Q: The target is a MIP18 family-like domain-containing protein from Pentapetalae.

Target sequence: MRWFSHFLNKFLHHLRNIKDPEHPHSLEELRVISEDAIEVEDHCSFVRVTFTPTVNSCGMALVIALCLRMKLMRSLPSRYKVDIRVAPGSHSDEAIVNKQVNDKERVAASQEQPLILDLIDHCLAPSYD

Starting minibinder: SERRRRAAREVFERAVRQAERVARERGDESALRSLANYRAEFEAQTGGVPDLEEFFARARAVAAIFLAVFWFELPPELKDELNRVMRQ

Computed backbone of the complex, before any changes:
Amino acid sequence: MRWFSHFLNKFLHHLRNIKDPEHPHSLEELRVISEDAIEVEDHCSFVRVTFTPTVNSCGMALVIALCLRMKLMRSLPSRYKVDIRVAPGSHSDEAIVNKQVNDKERVAASQEQPLILDLIDHCLAPSYD
Amino acid sequence: SERRRRAAREVFERAVRQAERVARERGDESALRSLANYRAEFEAQTGGVPDLEEFFARARAVAAIFLAVFWFELPPELKDELNRVMRQ
């Protein structure tokens, strides 16, 4: 059995406990993420997470995506490419949101800007048990 | 103090107005609607909150989301001021 399959299964459990930015509930409780929405291609070191935002807010979708990406970047070997997507049909501006959530400058800001990082770390805290 | 709350409201309003200026120059009506929503959300989250720590926890949350979305519409000085005022 490959260590990554075991590692990914453990990580999937931690993604579920990430706190929603605006609600006192986890992403799993709000059905934002599910196991069948995670795709892994081990041979090319690739993972895709498709999520369903709870509201039609582009800002909320962006923050959820940043939280997912940050958790994966902190937990996976650095060779992994991470792709985050909004579930097809779950958001009226799907294409715009998908571009925003993968925007390299916004991702870099989440690692550099104290205000943004504070929010992300607050949401991730429950996922570190 | 009420002075710190006022400073937070003022810096956020200034940031929203700057993003609105850019959106108007671009003819971006979707951005203008979004900005109106952020203005309303800031008031909804922070209005009438008696505890100063809770006021700033809520203000930081709204401001962080706003900053991430409108990153390109804000000059560096305003980004820095938003961080400084909301995180004190």
């Amino acid at each position: 059995m490959r260590w990554f399959s075991h590692f990914l299964n453990k990580f999937l459990h931690h993604l579920r406990n990430i706190k929603d930015p605006e609600h006192p509930h986890s992403l799993e409780e709000l059905r934002v993420i599910s196991e069948d929405a995670i795709e892994v291609e081990d041979h090319c070191s690739f993972v895709r997470v498709t999520f369903t935002p709870t509201v039609n807010s582009c800002g909320m979708a962006l923050v959820i995506a940043l939280c997912l990406r940050m958790k994966l970047m902190r937990s996976l070997p650095s060779r992994y490419k991470v792709d985050i997507r909004v579930a097809p049909g779950s958001h009226s501006d799907e294409a715009i949101v998908n571009k925003q959530v993968n925007d390299k400058e916004r991702v870099a800001a989440s690692q550099e800007q104290p205000l943004i990082l504070d929010l992300i770390d607050h949401c991730l805290a429950p996922s570190y048990d | 103090s009420e002075r710190r709350r006022r400073a937070a409201r003022e810096v956020f309003e200034r940031a929203v107005r700057q993003a609105e200026r850019v959106a108007r120059e671009r003819g971006d009506e979707s951005a203008l609607r979004s900005l109106a929503n952020y203005r309303a959300e800031f008031e909804a989250q922070t209005g009438g909150v008696p505890d100063l720590e809770e006021f700033f926890a809520r203000a930081r949350a709204v401001a962080a989301i706003f900053l991430a979305v409108f990153w390109f519409e804000l000059p560096p000085e305003l980004k820095d001021e938003l961080n400084r005022v909301m995180r004190q």

A: Every structure and every effect on binding here is a computed prediction, not a measurement.

Q: Real talk, is the binder mutation L82A bad news for binding?

A: Yes, predicted binding suffers. Leu82, on binder helix 4, only grazes target Leu115, and alanine makes no lasting contact. Binder Asn83 also loses its hydrogen bond to target Gln113, so the leucine may help position its neighbors. The start remains the working design.

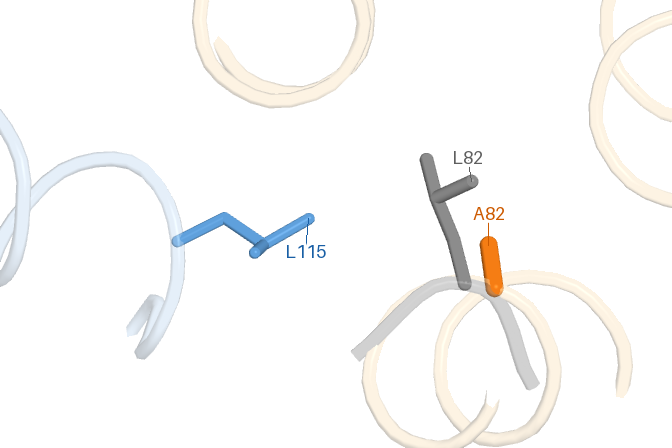
L82A beside target Leu115, with the old side chain gray, the new one orange and target residues blue. In every panel, a dashed line is a polar contact in that particular model; the text counts only contacts that most of the models share.

Q: Is R87F a gain, a loss or neutral for binding?

A: A large predicted loss. Arg87, on binder helix 4, rests against target Pro114 and Leu115 and forms a salt bridge with Asp118. With phenylalanine, the binder cannot be placed reliably. An aromatic ring may suit this charged edge poorly, but there are no dependable contacts to confirm that.

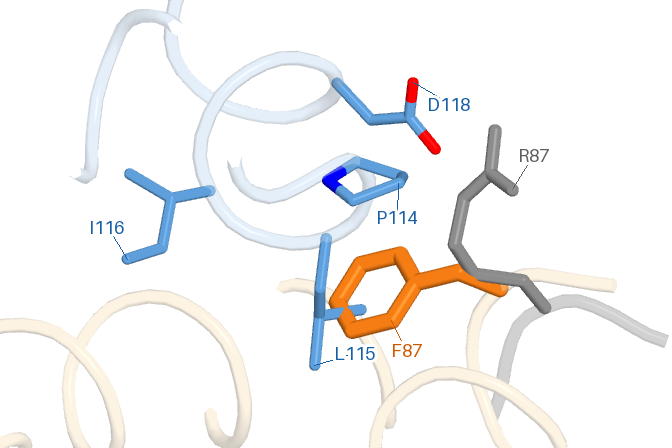
R87F laid onto the earlier pose, with target Pro114, Leu115, Ile116 and Asp118.

Q: Could A68V/R87S cost the binder some of its grip?

A: Yes, the modelled grip loosens. On binder helix 3, Val68 keeps alanine's contact with target Ile116 and adds Val63, but loses the backbone hydrogen bond to Arg106. Binder Ser87 gives up the salt bridge. This round alone cannot separate the two effects, and neither mutation is kept.

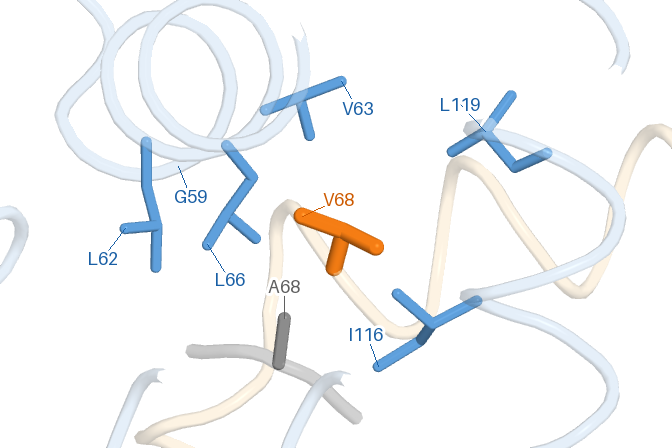
A68V among target Gly59, Leu62, Val63, Leu66, Ile116 and Leu119.

Q: Is V69E bad news?

A: No, good news: predicted binding rises, and V69E enters the working design. Like valine, Glu69 on binder helix 3 hydrogen-bonds through its backbone to target Arg106. It also meets target Cys58 and Gly59 and hydrogen-bonds to the Gly59 backbone. A carboxylate probably suits this spot because backbone NH groups are exposed where a target helix begins.

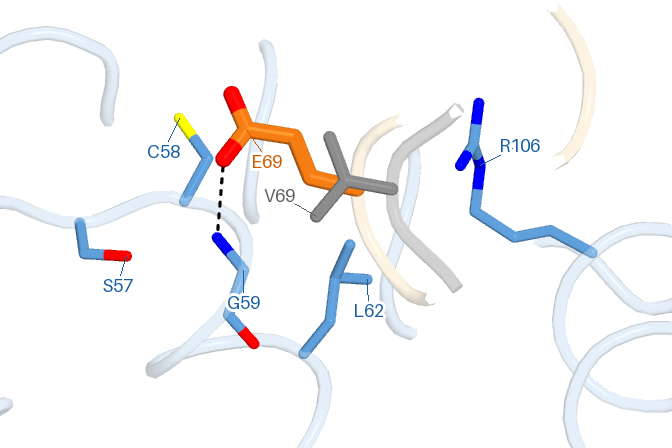
V69E with target Ser57, Cys58, Gly59, Leu62 and Arg106.

Q: How would you label A61R: gain, loss or neutral?

A: A computed gain, so it is carried forward with V69E. Ala61, on binder helix 3, hardly reaches target Leu119, whereas arginine lies against Glu22 in a target loop. Greater reach and a positive charge near that acid plausibly help, though no salt bridge appears.

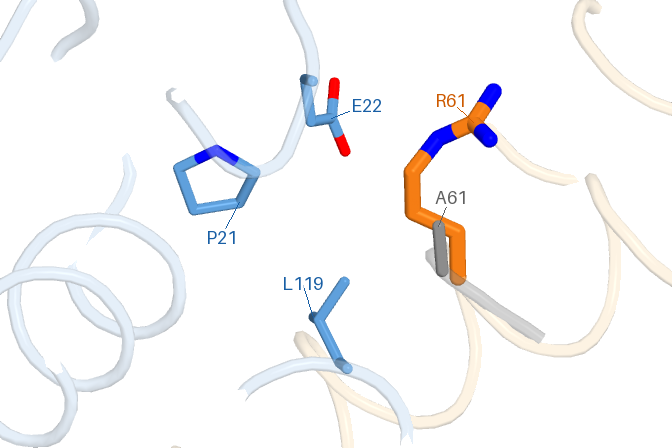
A61R with target Pro21, Glu22 and Leu119.

Q: Could L67W loosen the binder's hold?

A: Yes, the hold is expected to weaken, so leucine stays. At this helix 3 position, both side chains touch target Gln113, Leu115 and Ile116. Elsewhere, binder Glu69 loses its packing against target Gly59, as does binder Asn83 against target Leu115. The larger ring may nudge the surfaces apart.

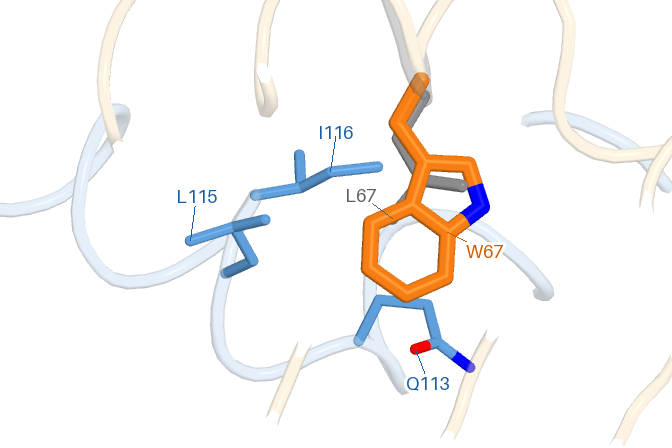
L67W against target Gln113, Leu115 and Ile116.

Q: Does R60P spell trouble for binding?

A: Yes, binding is predicted to fall. Binder Arg60 leans on target Leu115, and proline loses that contact. The backbone hydrogen bond from binder Ala68 to target Arg106 goes too. Proline lacks a backbone NH and may distort helix 3, outweighing new polar contacts from binder Trp71 and Glu73.

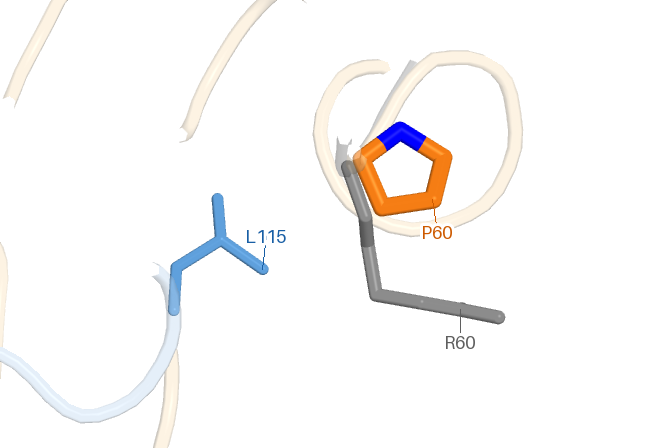
R60P beside target Leu115.

Q: Gain, loss or neutral for V11A?

A: Neutral in the prediction. Neither valine nor alanine keeps contact with the target from this site on binder helix 1, which probably explains why trimming it matters little. The working design keeps Val11.

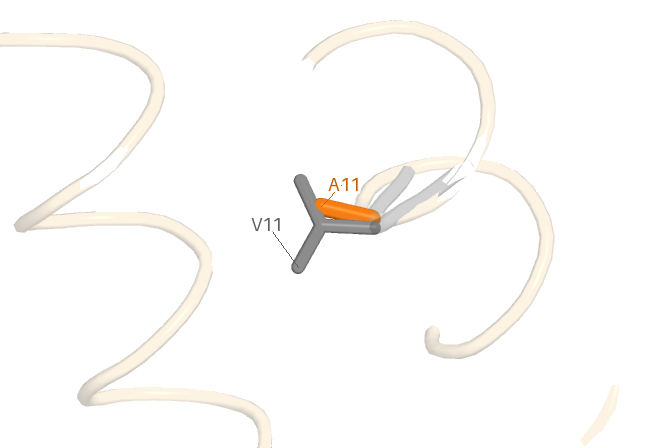
V11A, with no target residue near enough to draw.

Q: Might R61H cost some grip?

A: No, the computed grip stays about as before. Histidine keeps arginine's contact with target Glu22, hydrogen-bonds to it and also touches Pro21. Meanwhile, binder Tyr38 loses its hydrogen bonds to target Ser57 and Gly59, so the changes may cancel. Arg61 stays.

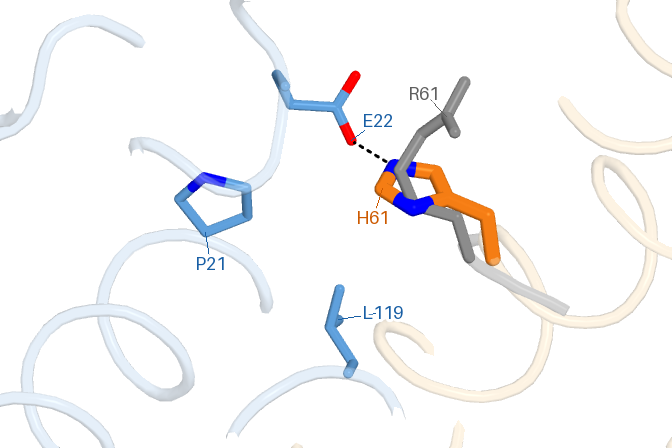
R61H with target Pro21, Glu22 and Leu119.

Q: Frankly, is N83F bad news?

A: No, the prediction is neutral, and the mutation is not kept. On binder helix 4, phenylalanine still sits against target Pro114 and Leu115, but lacks asparagine's hydrogen bonds to Gln113 and the Leu115 backbone. Those bonds seem dispensable, or the added nonpolar surface makes up for them.

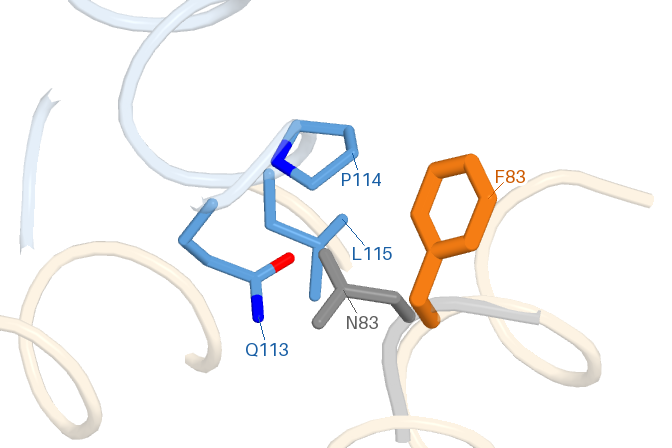
N83F with target Gln113, Pro114 and Leu115.

Q: Which label fits E69H?

A: Loss, and a large one as modelled. Binder Glu69 holds the backbone of target Gly59, while histidine turns to target Glu22, Val55, Ser57 and Met60. Binder Ser30 loses its hydrogen bond to target Asp93, and binder Tyr38 loses those to target Ser57 and Gly59. The new contacts apparently cannot replace the arrangement that glutamate supports.

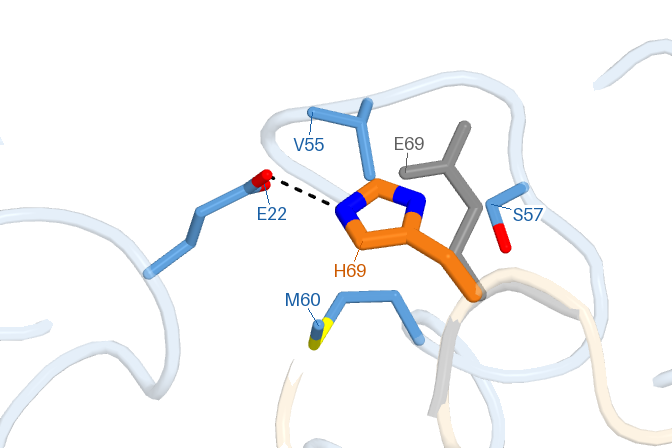
E69H with the old binder laid onto the new pose, near target Glu22, Val55, Ser57 and Met60.

Q: Could R87S alone weaken the grip?

A: No, the predicted grip is about the same, though the working design keeps arginine. Serine gives up target Pro114, Leu115 and the Asp118 salt bridge, so that bridge looks optional. This suggests that phenylalanine itself is the trouble in R87F, and Val68 in A68V/R87S, although those rounds use a different working design.

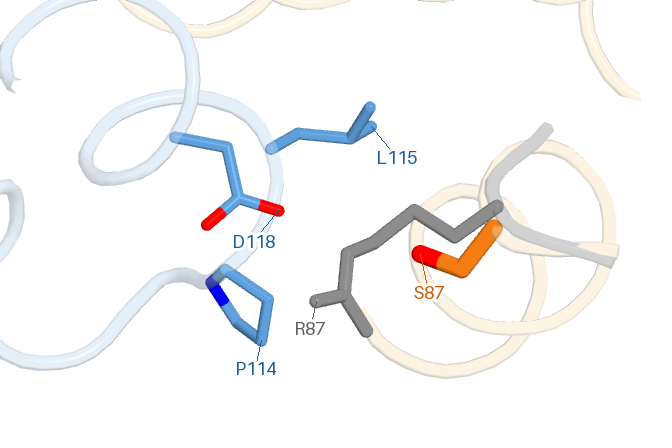
R87S with target Pro114, Leu115 and Asp118.

Q: Is M86L bad news for binding?

A: No, it is computed to be neutral. Methionine and leucine both lie against target Leu115 from binder helix 4, and either nonpolar side chain seems adequate to cover it. Met86 stays.

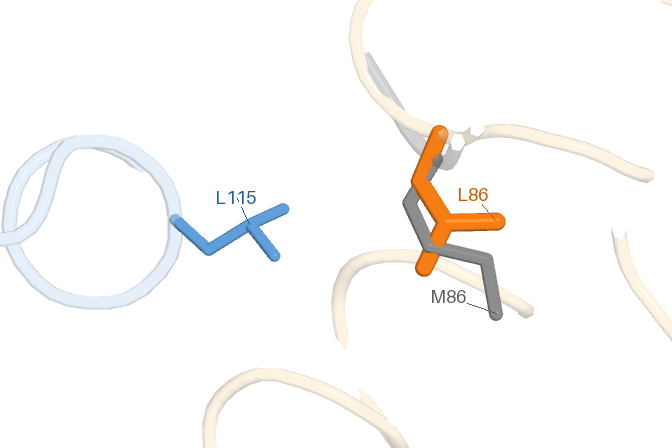
M86L beside target Leu115.

Q: Would you call I65K a gain, a loss or neutral?

A: A predicted loss. Ile65, on binder helix 3, touches target Glu22, Gly59, Met60 and Leu119. Lysine forms a salt bridge with Glu22 but leaves Gly59 and Leu119, and binder Arg61 loses its own contact with that acid. Lysine probably sacrifices nonpolar packing to compete for a partner already engaged.

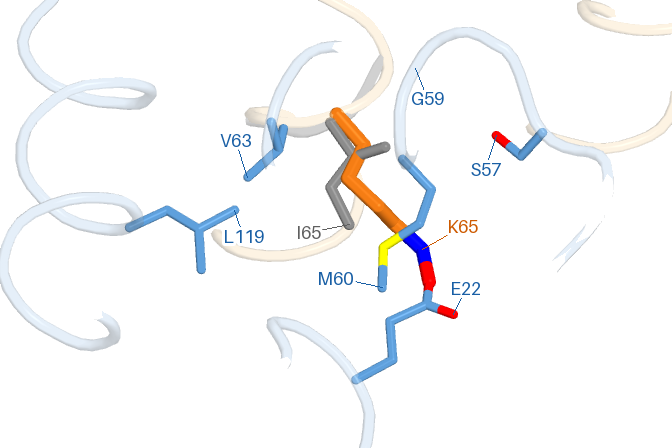
I65K among target Glu22, Ser57, Gly59, Met60, Val63 and Leu119.

Q: Could E69Y cost the binder its hold?

A: Yes, the modelled hold weakens sharply. Tyrosine touches target Leu62 but loses glutamate's links to Cys58, Gly59 and Arg106. The hydrogen bonds from binder Ser30 and Tyr38 also disappear. As with histidine, a ring seems a poor substitute for a carboxylate against the target backbone.

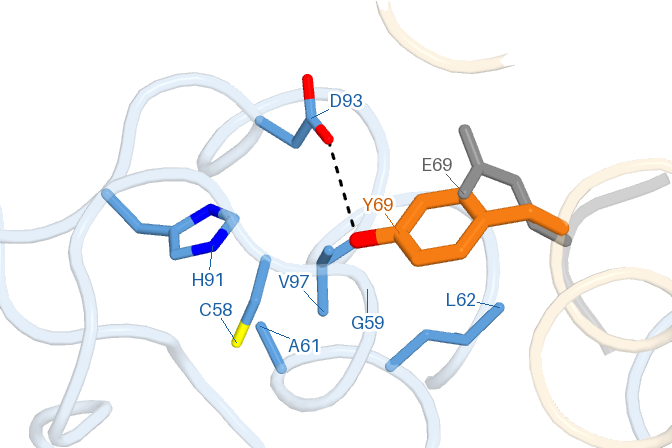
E69Y with nearby target residues including Cys58, Gly59, Leu62 and Asp93.

Q: Real talk, is W71V/N83T bad news?

A: No, good news: predicted binding improves, and both mutations join the working design. In a binder loop, Val71 keeps tryptophan's contacts with target Ala109 and Gln113, and binder Phe72 now reaches Ala109 too. Binder Thr83 stays against target Pro114 and Leu115 without asparagine's hydrogen bonds. Compact side chains may fit more comfortably, but neither mutation can be credited alone.

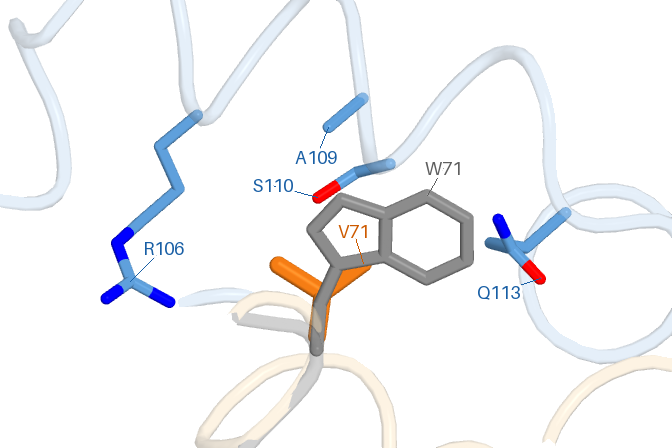
W71V with target Arg106, Ala109, Ser110 and Gln113.

Q: Is V71I a gain, a loss or neutral?

A: Neutral, as computed. Isoleucine keeps valine's contacts with target Ala109 and Gln113 and adds Ser110. The extra carbon seems to fit without contributing much, so Val71 stays.

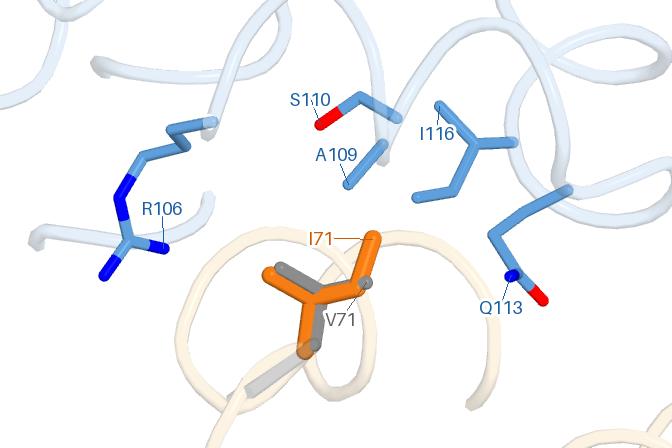
V71I with target Arg106, Ala109, Ser110, Gln113 and Ile116.

Q: Could E69Y/M86K loosen the grip?

A: Yes, the predicted grip is far weaker, and the binder sits differently. Binder Tyr69 loses glutamate's contacts with target Cys58, Gly59 and Arg106, and binder Lys86 loses methionine's with target Leu115. Neither finds a stable partner. The earlier E69Y round suggests tyrosine could account for the drop, leaving lysine's share unknown.

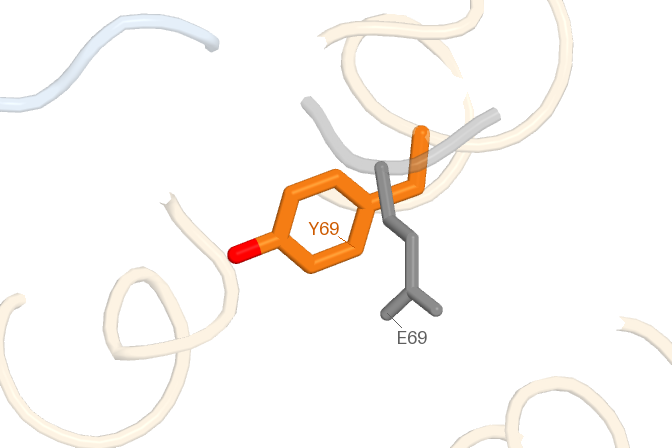
E69Y with the old binder laid onto the new pose and no target residue near enough to draw.

Q: Which design comes out best overall?

A: The one carrying A61R/V69E/W71V/N83T. It is predicted to bind far better than the start, and its interface is modelled with confidence.

Its sequence: SERRRRAAREVFERAVRQAERVARERGDESALRSLANYRAEFEAQTGGVPDLEEFFARARRVAAIFLAEFVFELPPELKDELTRVMRQ

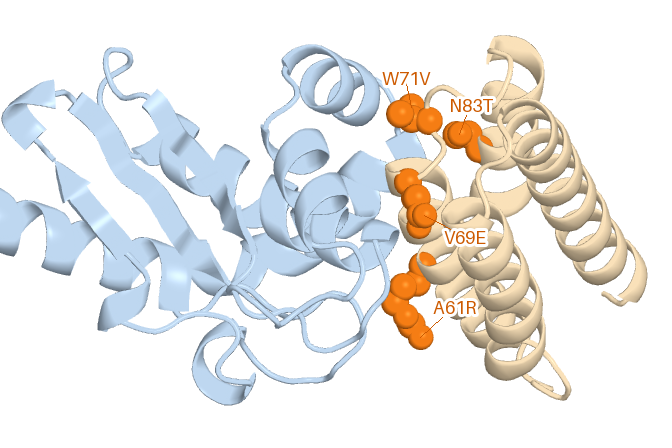
The whole final complex, with the target pale blue, the binder pale orange and side chains that differ from the start as orange spheres.

Q: What does this target want from a binder?

A: The predictions favor nonpolar cover for target Leu115, Ile116 and Leu119, supplied by binder Ala64, Ile65 and Leu67 on helix 3 and Leu82 and Met86 on helix 4, with Arg60 alongside. Next to that patch, they favor glutamate at binder position 69 to meet the target Gly59 backbone, and arginine or histidine at 61 facing target Glu22. Binder Ser30 and Tyr38 add hydrogen bonds, while Phe72 lies on target Glu105, Arg106 and Ala109.

They also favor compact, branched side chains at binder positions 71 and 83, taken together, and tolerate serine at 87. They argue against rings at 69 or 87, tryptophan at 67, lysine at 65, proline at 60, alanine at 82 and probably extra bulk at 68.